# Fitting an antibody to the helical face of a RelE/ParE toxin

A protein surface that mixes oily and charged side chains poses an awkward chemical problem. Covering its leucines and valines is generally favorable, but doing so can strip water from neighboring lysines and glutamates, and that has a cost. Our site is such a surface, a mostly helical patch on a type II toxin-antitoxin system RelE/ParE family toxin from Alteromonadaceae.

The target sequence, which may be one domain of the protein: MLPIHIQVKAKDDLKKILMHSVEEWGLERAERYYDDLTAGIASIADNPQIGFARDDIKAGYRQLAVEKHAVFYRVTKSKIHIIRILHERMLKSGHL

The starting binder, an antibody Fv: VH: QVQLQESGPGLVKPSETLSLTCTVSGSSVDDDSTHWVRQPPGKGLEGLGVILPVDVTSYNSALMSRVTISKDNSKSQVSLKMSSLTAADTAVYYCARSEPPPILKVWGQGTTVTVSS VL: DIQMTQSPSSLSASLGDRVTISCSASQGISNFLNWYQQKPDGTVKLLIYYASNLESGVPSRFSGSGSGTDYTLTISSLQPEDIATYYCQQDAGKPVTFGGGTKLEIK

Backbone model:
């Protein structure tokens, strides 16, 4: 299985997600959501092609829904790069 | 197995800053949340705050102006800093590891801090 | 912060007695309530999590119950090794907060 590498911007996305979840729901619920989200991201290693292609954004990009978020990633020969983690509502760009 | 060990000065002067370190072994400091909890002599447990994955912190509102919790993954350490010490800050200080859900399942042995001239 | 009120503050009971300790939260905590045992040497051990789940290795004479704001810890038949101080703690809000403790002694 290819290792998962979470890029700096995606780490910042995770930090914001967890911070807002703690404010909105408290520690227990926020930590549970974070664990579900990060476990879903880690599962991409089991099937790197599970997300649908987003070559429209950049060649090789893929998108997968995990919980309430969209995970943008790309697969190389050596690892899976997690690029961004955005709330699903931020993806209504066609109404973009 | 996850193990926690607190370390720091036993005696500190009033108005100074307390610095304590919790060394985590058997797991990464990023895997779960780490809490700091204190117990003044003859009194109950008081939560000071927590550091969550990705450096998100939450503090006891009565203490939040004086308390900072941070971590250093390369040293496997979680640190507590508390400024403007008074005698009321004399206590045993514990670090505790939570696992999802955030249950304080693993505790350190505690380190005694005395604030005195 | 969520205030936790624990009663009684101390309790004396005979071996074999049923012992009940109460914990009340300043707002609903949806069963996000844990119970800890602190032995006289300062060692802290988790007993009950999520109001009623017994932690692995904890004797079955310990049980937890309650909902909303009101929770209880019960020891069905008090044993000599149960001499300790017991704390409730909520993890629903931020930060976590503890009850004031119940010191349990054997008559």

All structures and outcomes here are computed predictions, not measurements, and real binding may differ.

Antibody residues are labeled VH or VL, and unlabeled residues belong to the target. Numbering runs sequentially along each chain and follows no antibody scheme. Each trial mutates the template, meaning the best design so far.

At the start, CDR-H2 lies against Leu14, Lys15, Leu18, Met19, Leu27, Glu31 and Tyr34, while VH Ser33 hydrogen bonds to Glu31. CDR-H3 and CDR-L1 meet Glu28, and CDR-L3 reaches Val22 and Glu23.

## Trial 1: VL K94N

The binder with VL K94N is predicted to be weaker than the template. In CDR-L3, VL Lys94 rests against Val22 and forms a salt bridge with Glu23. Asparagine is shorter and uncharged, so it cannot keep that ion pair. This is a plausible cause, though the variant cannot be placed reliably on the target.

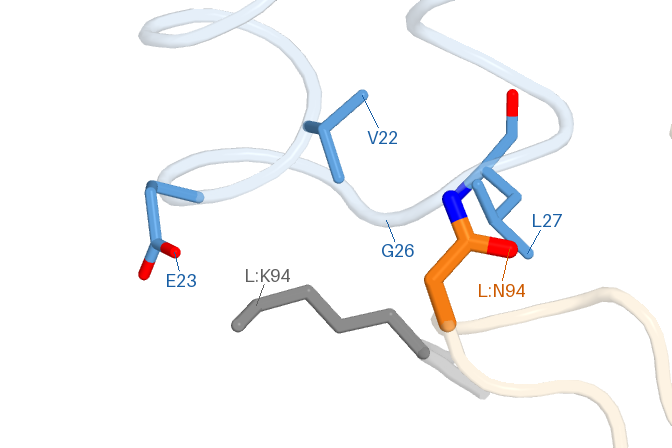
VL K94N is overlaid on the template's pose, with the old side chain in gray, the new one in orange, and target Val22, Glu23, Gly26 and Leu27 in blue. Only one of the repeated predictions is pictured each time, with dashes for its possible hydrogen bonds; the text goes by what most predictions agree on, which may be fewer bonds.

## Trial 2: VH P101S

Between the template and the VH P101S variant, the better predicted binder is the template. VH Pro101, in CDR-H3, only grazes Glu28, and the serine variant has no dependable binding geometry. The contacts do not explain the loss.

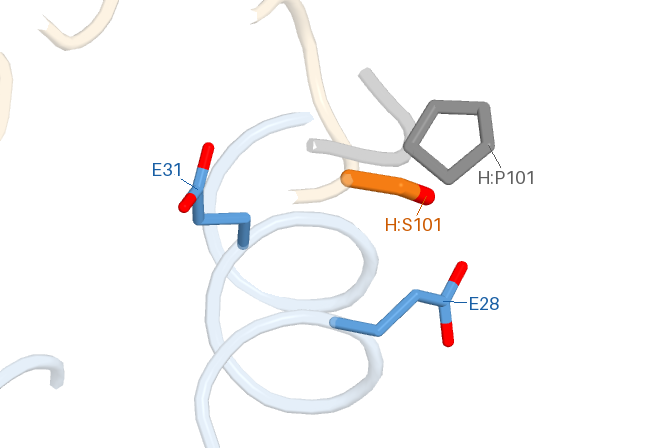
VH P101S is overlaid on the template's pose beside Glu28 and Glu31.

## Trial 3: VH V54Q

The expected effect of VH V54Q is weaker binding. VH Val54, in CDR-H2, sits against Leu14 and Lys15. Glutamine replaces its compact hydrocarbon with a flexible, neutral polar side chain, which may give up packing for little in return. The variant's placement is too uncertain to confirm this.

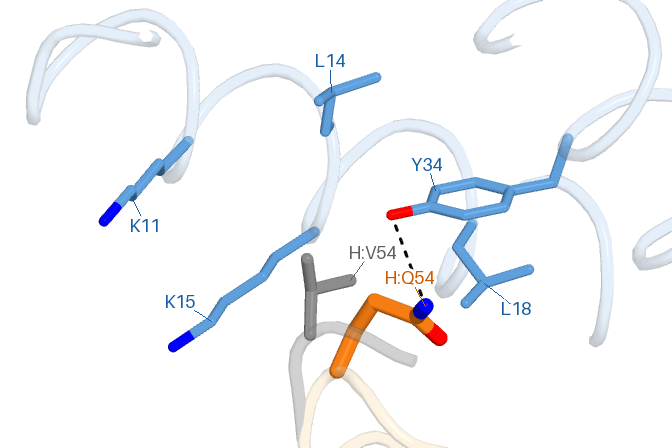
VH V54Q is shown with Lys11, Leu14, Lys15, Leu18 and Tyr34.

## Trial 4: VL D91S

For VL D91S, the prediction is a setback. VL Asp91, in CDR-L3, makes only glancing contact with Leu27 and Glu28. Removing an acid near a glutamate might look helpful, but the serine variant settles into no clear pose, and the cause stays unresolved.

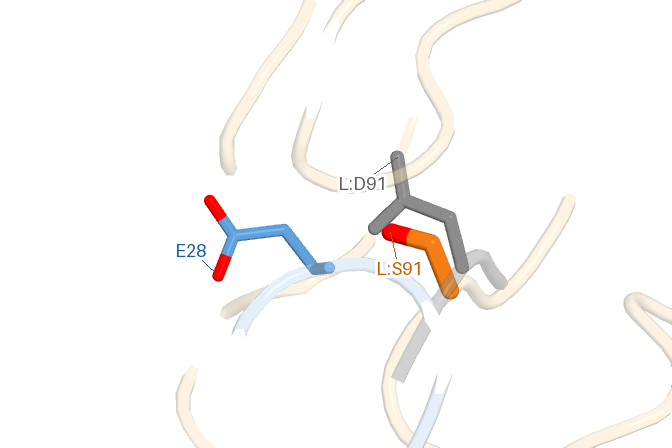
VL D91S is overlaid on the template's pose next to Glu28.

## Trial 5: VH P53R + VH V54E

With VH P53R + VH V54E, the binder is predicted to be far stronger than the template. In CDR-H2, VH Pro53 simply leans on Tyr34. VH Arg53 keeps that contact and adds salt bridges to Glu31 and Asp35. Next door, VH Glu54 retains valine's packing against Leu14 and Lys15, pairs with Lys11 and hydrogen bonds to Tyr34.

Elsewhere, VL Ser30 and VL Phe32 engage Arg29, and VL Gly93 gains a backbone-to-backbone hydrogen bond with Leu27, while VL Lys94 leaves Val22. Matching both an acidic and a basic patch probably drives the gain, although neither mutation can take the credit alone. Both enter the template.

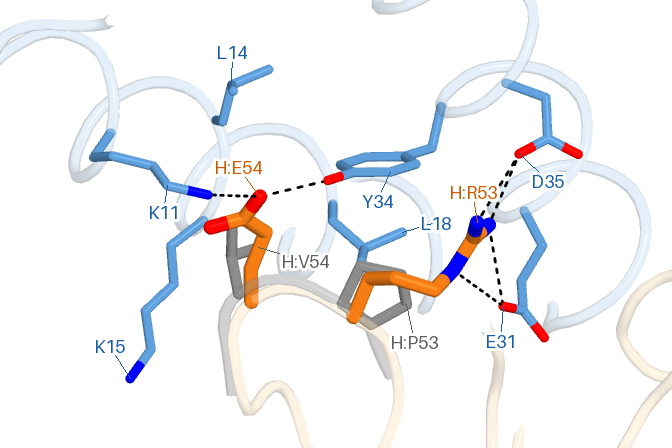
VH P53R + VH V54E is shown with Lys11, Leu14, Lys15, Glu31, Tyr34 and Asp35.

## Trial 6: VH P100K

Of the template and the VH P100K variant, the variant is modelled as the better binder. VH Pro100, in CDR-H3, has no lasting contact with the target, whereas lysine reaches Asp35 and forms a salt bridge. VL Lys94 also regains Val22. The acidic patch seems able to use more positive charge, and the mutation is kept.

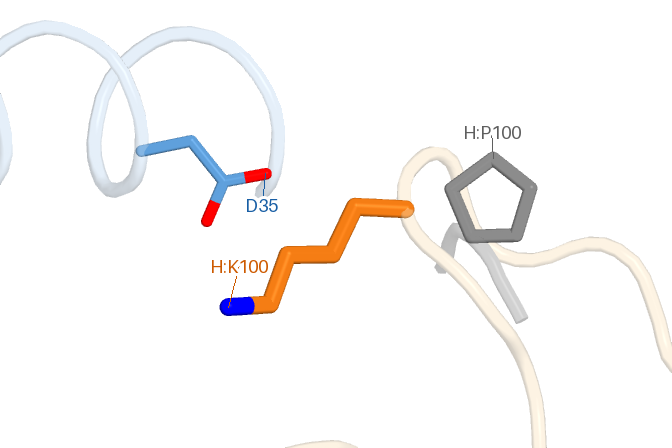
VH P100K is shown beside Asp35.

## Trial 7: VL G93A

VL G93A is expected to make binding much weaker. The backbone hydrogen bond between VL Gly93 and Leu27 disappears, leaving alanine just brushing Gly26. The bond from VL Ser30 to Arg29 and the packing of VH Leu52 on Glu31 go too, although VH Val56 gains Lys15.

Glycine allows close approaches and backbone angles that other residues resist, so even one added methyl group may dislodge this part of CDR-L3.

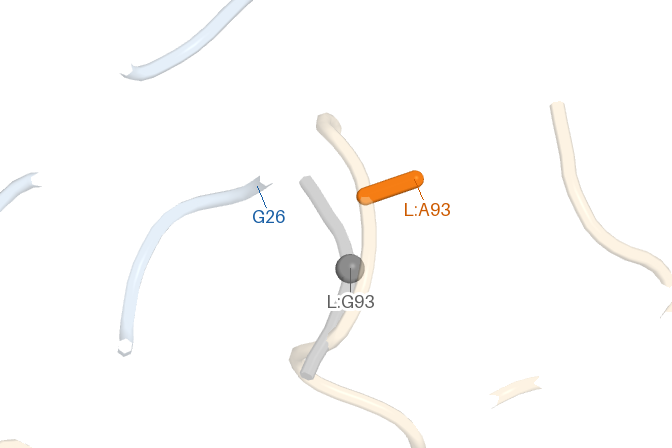
VL G93A is shown next to Gly26.

## Trial 8: VL D91T

VL D91T comes out as a predicted improvement. In the current template, VL Asp91 lies against Glu28 and shares a backbone hydrogen bond with it. Threonine preserves both interactions and adds a side-chain hydrogen bond. VL Val96 also comes onto Leu27, and VH Asp32 no longer crowds the like-charged Glu31.

Trading a repelling acid for a hydroxyl is an appealing explanation, but serine makes the same trade in trial 4 and loses. Threonine's branched shape may matter, or the intervening mutations may have changed its setting. It joins the template.

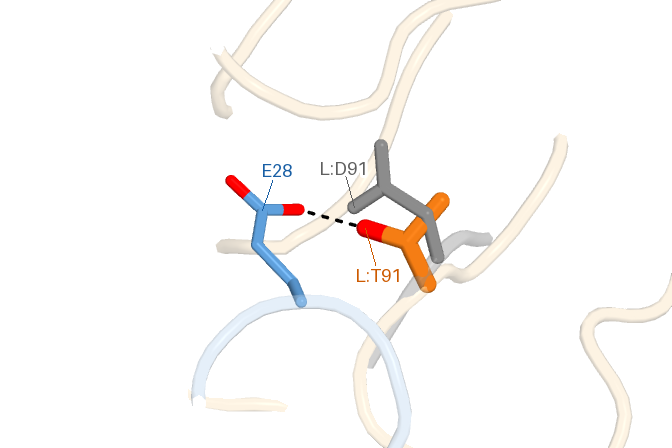
VL D91T is shown with Glu28.

## Trial 9: VH R53W

The binder carrying VH R53W is computed to be weaker than the template. Tryptophan spreads across Leu18, Glu31 and Tyr34 but forfeits arginine's salt bridges to Glu31 and Asp35. VH Glu54 also loses its packing against Lys11. At this position, charge pairing appears to be worth more than a broad aromatic surface.

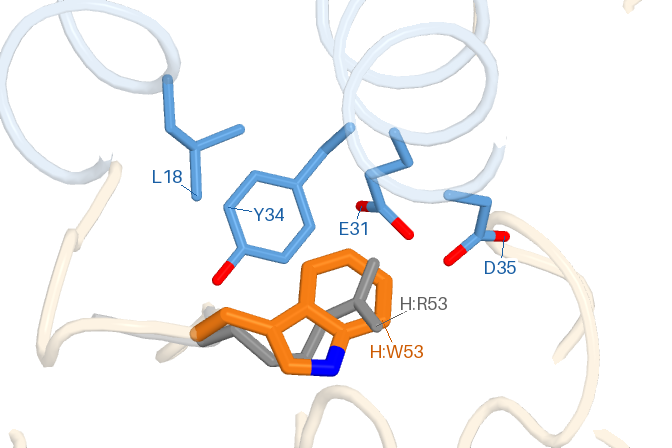
VH R53W is shown among Leu18, Glu31, Tyr34 and Asp35.

## Trial 10: VH L52V + VH P102S + VL F32L + VL T91A

Between the template and VH L52V + VH P102S + VL F32L + VL T91A, the template is predicted to bind far better. Shortening VH Leu52 in CDR-H2 loses Leu18 and Leu27, leaving only Glu31. In CDR-H3, VH Ser102 gains hydrogen bonds to Glu28 but gives up proline's contact with Glu31. VL Leu32 keeps Glu28 and loses Arg29, and VL Ala91 drops threonine's hydrogen bonds to Glu28.

The backbone bond from VL Gly93 to Leu27 also breaks. New contacts, including VL Tyr50 with Glu28, apparently cannot compensate, but the blame cannot be assigned to any one mutation.

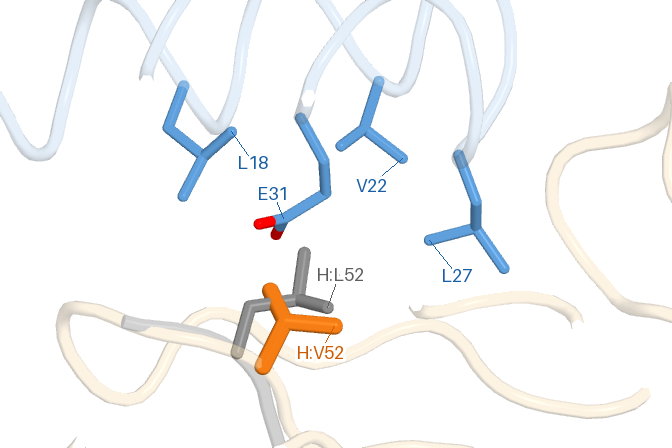
VH L52V is shown with Leu18, Val22, Leu27 and Glu31.

## Trial 11: VH P101E

VH P101E is expected to leave binding about as it is. Where VH Pro101 skims Glu28 and Arg32, glutamate presses against both. It forms a salt bridge with Arg32 but brings its negative charge close to Glu28, and VH Leu52 loses Leu27. The gains and costs may cancel, and the template keeps proline.

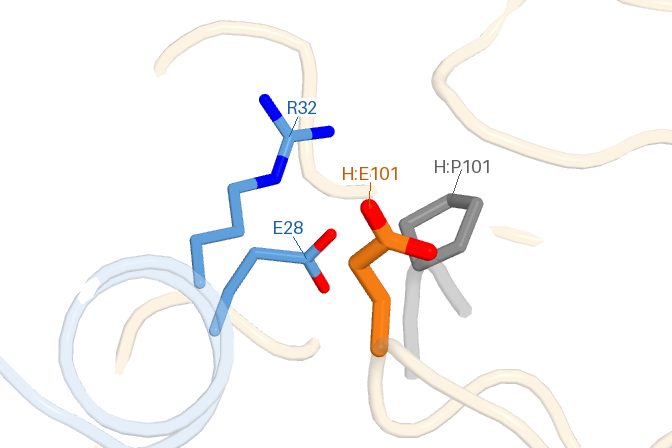
VH P101E is shown with Glu28 and Arg32.

## Trial 12: VH S58V + VH S98R + VH L104M + VL A92Y

For VH S58V + VH S98R + VH L104M + VL A92Y, the computed result is an improvement. In CDR-H3, VH Ser98 hardly reaches Glu31, whereas arginine forms salt bridges with both Glu31 and Asp35. In CDR-L3, VL Tyr92 rests on Arg29, replacing alanine's faint contacts with Trp25, Gly26 and Leu27. VH Val58 remains at the fringe, and VH Met104, like the leucine before it, makes no persistent contact.

VH Arg53 also gains a hydrogen bond to the Glu31 backbone, though VH Asp32 is again close to that acid and VL Ser30 loses Arg29. The new arginine and tyrosine are plausible contributors, but neither is tested alone. All four mutations carry forward.

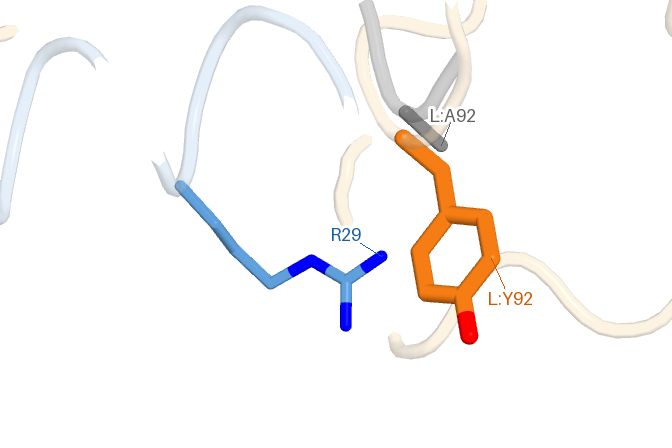
VL A92Y is shown beside Arg29.

## Trial 13: VH D32G + VH V56M + VL F32E + VL T91N

With VH D32G + VH V56M + VL F32E + VL T91N, the binder is predicted to be far weaker than the template. VH Gly32 removes a CDR-H1 acid from beside Glu31, but VL Glu32 puts a new one beside Glu28 and loses phenylalanine's contact with Arg29. In CDR-H2, VH Met56 keeps Leu18 and Met19 while exchanging Lys15 for Val22. VL Asn91 holds the backbone bond to Glu28 but lacks threonine's side-chain bond.

Once more, VL Gly93 loses its bond to Leu27. Repulsion at Glu28 and a disturbed CDR-L3 could account for the drop, although the individual effects cannot be separated.

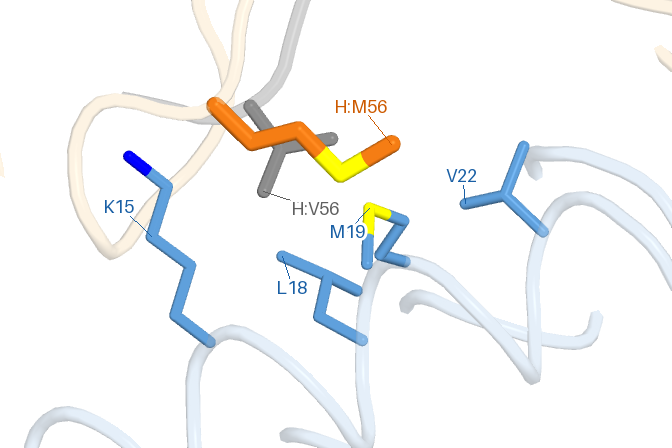
VH V56M is shown with Lys15, Leu18, Met19 and Val22.

## Trial 14: VL F32L

Of the template and the VL F32L variant, neither is clearly the better predicted binder. Leucine covers Glu28 and Arg29 as phenylalanine does, and VL Tyr50 picks up a hydrogen bond to Glu28. This CDR-L1 position does not seem to need an aromatic ring. That casts suspicion on the other mutations in trial 10, although the template there is different. Phenylalanine stays.

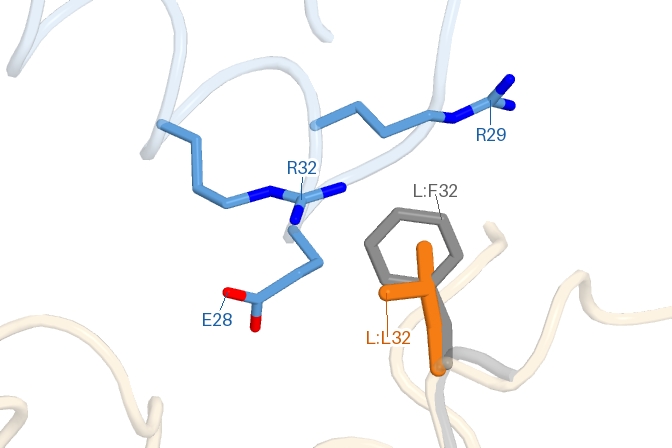
VL F32L is shown with Glu28, Arg29 and Arg32.

## Trial 15: VL V96L

The expected effect of VL V96L is neither stronger nor weaker binding. Both side chains touch Leu27 from CDR-L3. Around that same target leucine, VH Val58 gains contact as VH Val50 loses it, which suggests that the hydrophobic cover is merely rearranged. The template is unchanged.

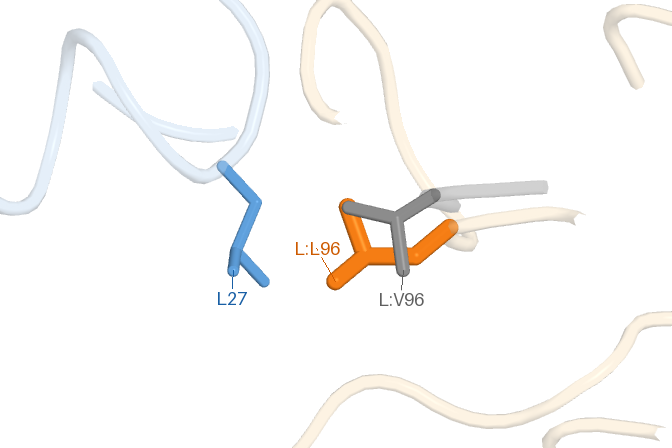
VL V96L is shown next to Leu27.

## Trial 16: VL F32W + VL Y50T + VL Y92F + VL V96L

VL F32W + VL Y50T + VL Y92F + VL V96L is modelled as a neutral change. The larger VL Trp32 adds Arg32 to the contacts with Glu28 and Arg29. VL Phe92 stays on Arg29 and gains a backbone hydrogen bond with it. VL Thr50 in CDR-L2 remains peripheral, and VL Leu96 still meets Leu27. Meanwhile VL Thr91 loses its backbone bond to Glu28, perhaps offsetting the additions. None of these mutations is kept.

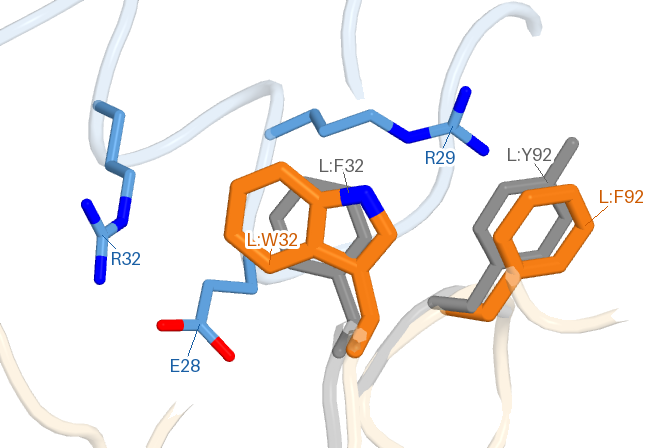
VL F32W + VL Y92F is shown with Glu28, Arg29 and Arg32.

## Trial 17: VH I103M + VL Y50K

The binder with VH I103M + VL Y50K is predicted to be comparable to the template. In CDR-H3, methionine takes over isoleucine's packing against Leu27 and Glu28. VL Lys50 swaps tyrosine's marginal contact with Arg32 for an equally marginal one with Glu28, forming no salt bridge. Little changes at the interface, and the template stands.

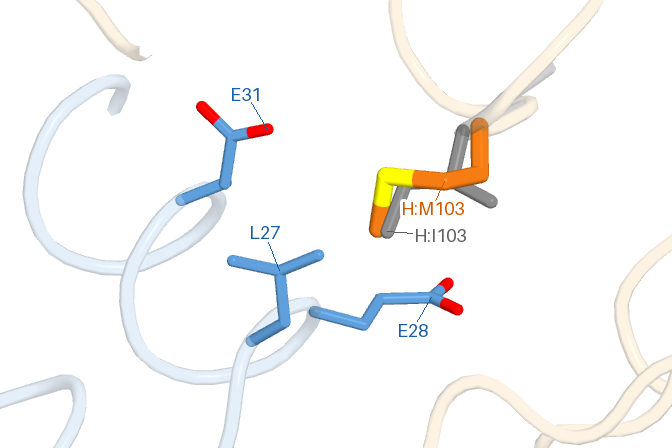
VH I103M is shown with Leu27, Glu28 and Glu31.

## Trial 18: VH I103L + VL Y92N

Between the template and VH I103L + VL Y92N, the prediction favors neither. VH Leu103 keeps isoleucine's contacts with Leu27 and Glu28. VL Asn92 replaces ring packing on Arg29 with a hydrogen bond, and VL Ser30 bonds to Arg29 again. That arginine seems to accept either packing or polar partners. The mutations are not adopted.

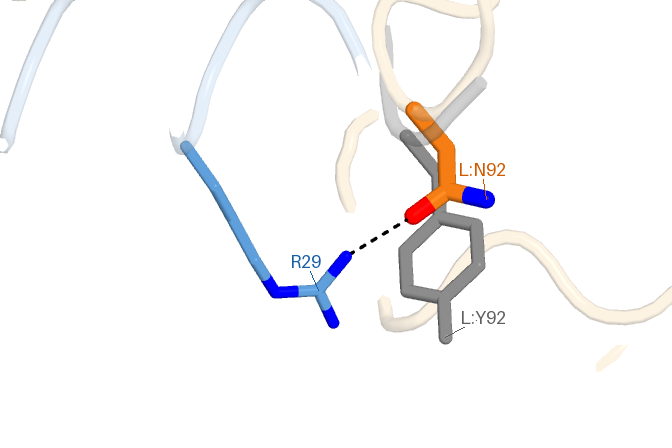
VL Y92N is shown beside Arg29.

## The resulting design

The best design is the one from trial 12, which is predicted to bind far better than the start and has a confidently modelled interface. It carries P53R + V54E + S58V + S98R + P100K + L104M in VH and D91T + A92Y in VL.

Its sequence: VH: QVQLQESGPGLVKPSETLSLTCTVSGSSVDDDSTHWVRQPPGKGLEGLGVILREDVTVYNSALMSRVTISKDNSKSQVSLKMSSLTAADTAVYYCARREKPPIMKVWGQGTTVTVSS VL: DIQMTQSPSSLSASLGDRVTISCSASQGISNFLNWYQQKPDGTVKLLIYYASNLESGVPSRFSGSGSGTDYTLTISSLQPEDIATYYCQQTYGKPVTFGGGTKLEIK

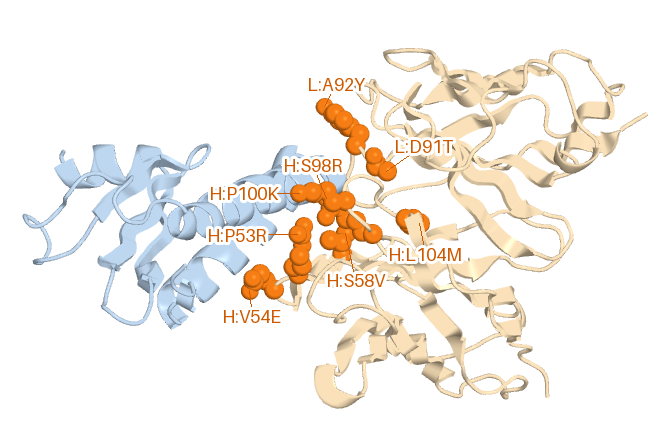
The final complex shows the target in pale blue and the binder in pale orange, with side chains that differ from the start as orange spheres.

## What this target wants

The predictions favor long, positively charged side chains facing Glu31 and Asp35. VH Arg53 and VH Arg98 supply the salt bridges in the final design, with VH Lys100 lying against Asp35. Further along the site, VH Glu54 pairs with Lys11 and VL Lys94 with Glu23.

They also favor hydrophobic cover over Leu18, Met19 and Leu27, provided by VH Val50, VH Leu52, VH Val56, VH Ile103 and VL Val96. In CDR-L3, the preferred residues are VL Gly93, for its backbone bond to Leu27, and VL Thr91, which engages Glu28 through both backbone and side chain. Every large predicted loss coincides with breaking that bond to Leu27.

There is room for variation. Other hydrophobic residues are tolerated at VL 32, VL 96 and VH 103, and VL 92 accepts phenylalanine or asparagine in the combinations tried, all without a predicted gain.

The predictions argue against adding a side chain at VL 93 or giving up the positive charge at VH 53 or VL 94. More tentatively, because the evidence comes from combined mutations, they discourage shortening VH Leu52 or placing an acid at VL 32 beside Glu28.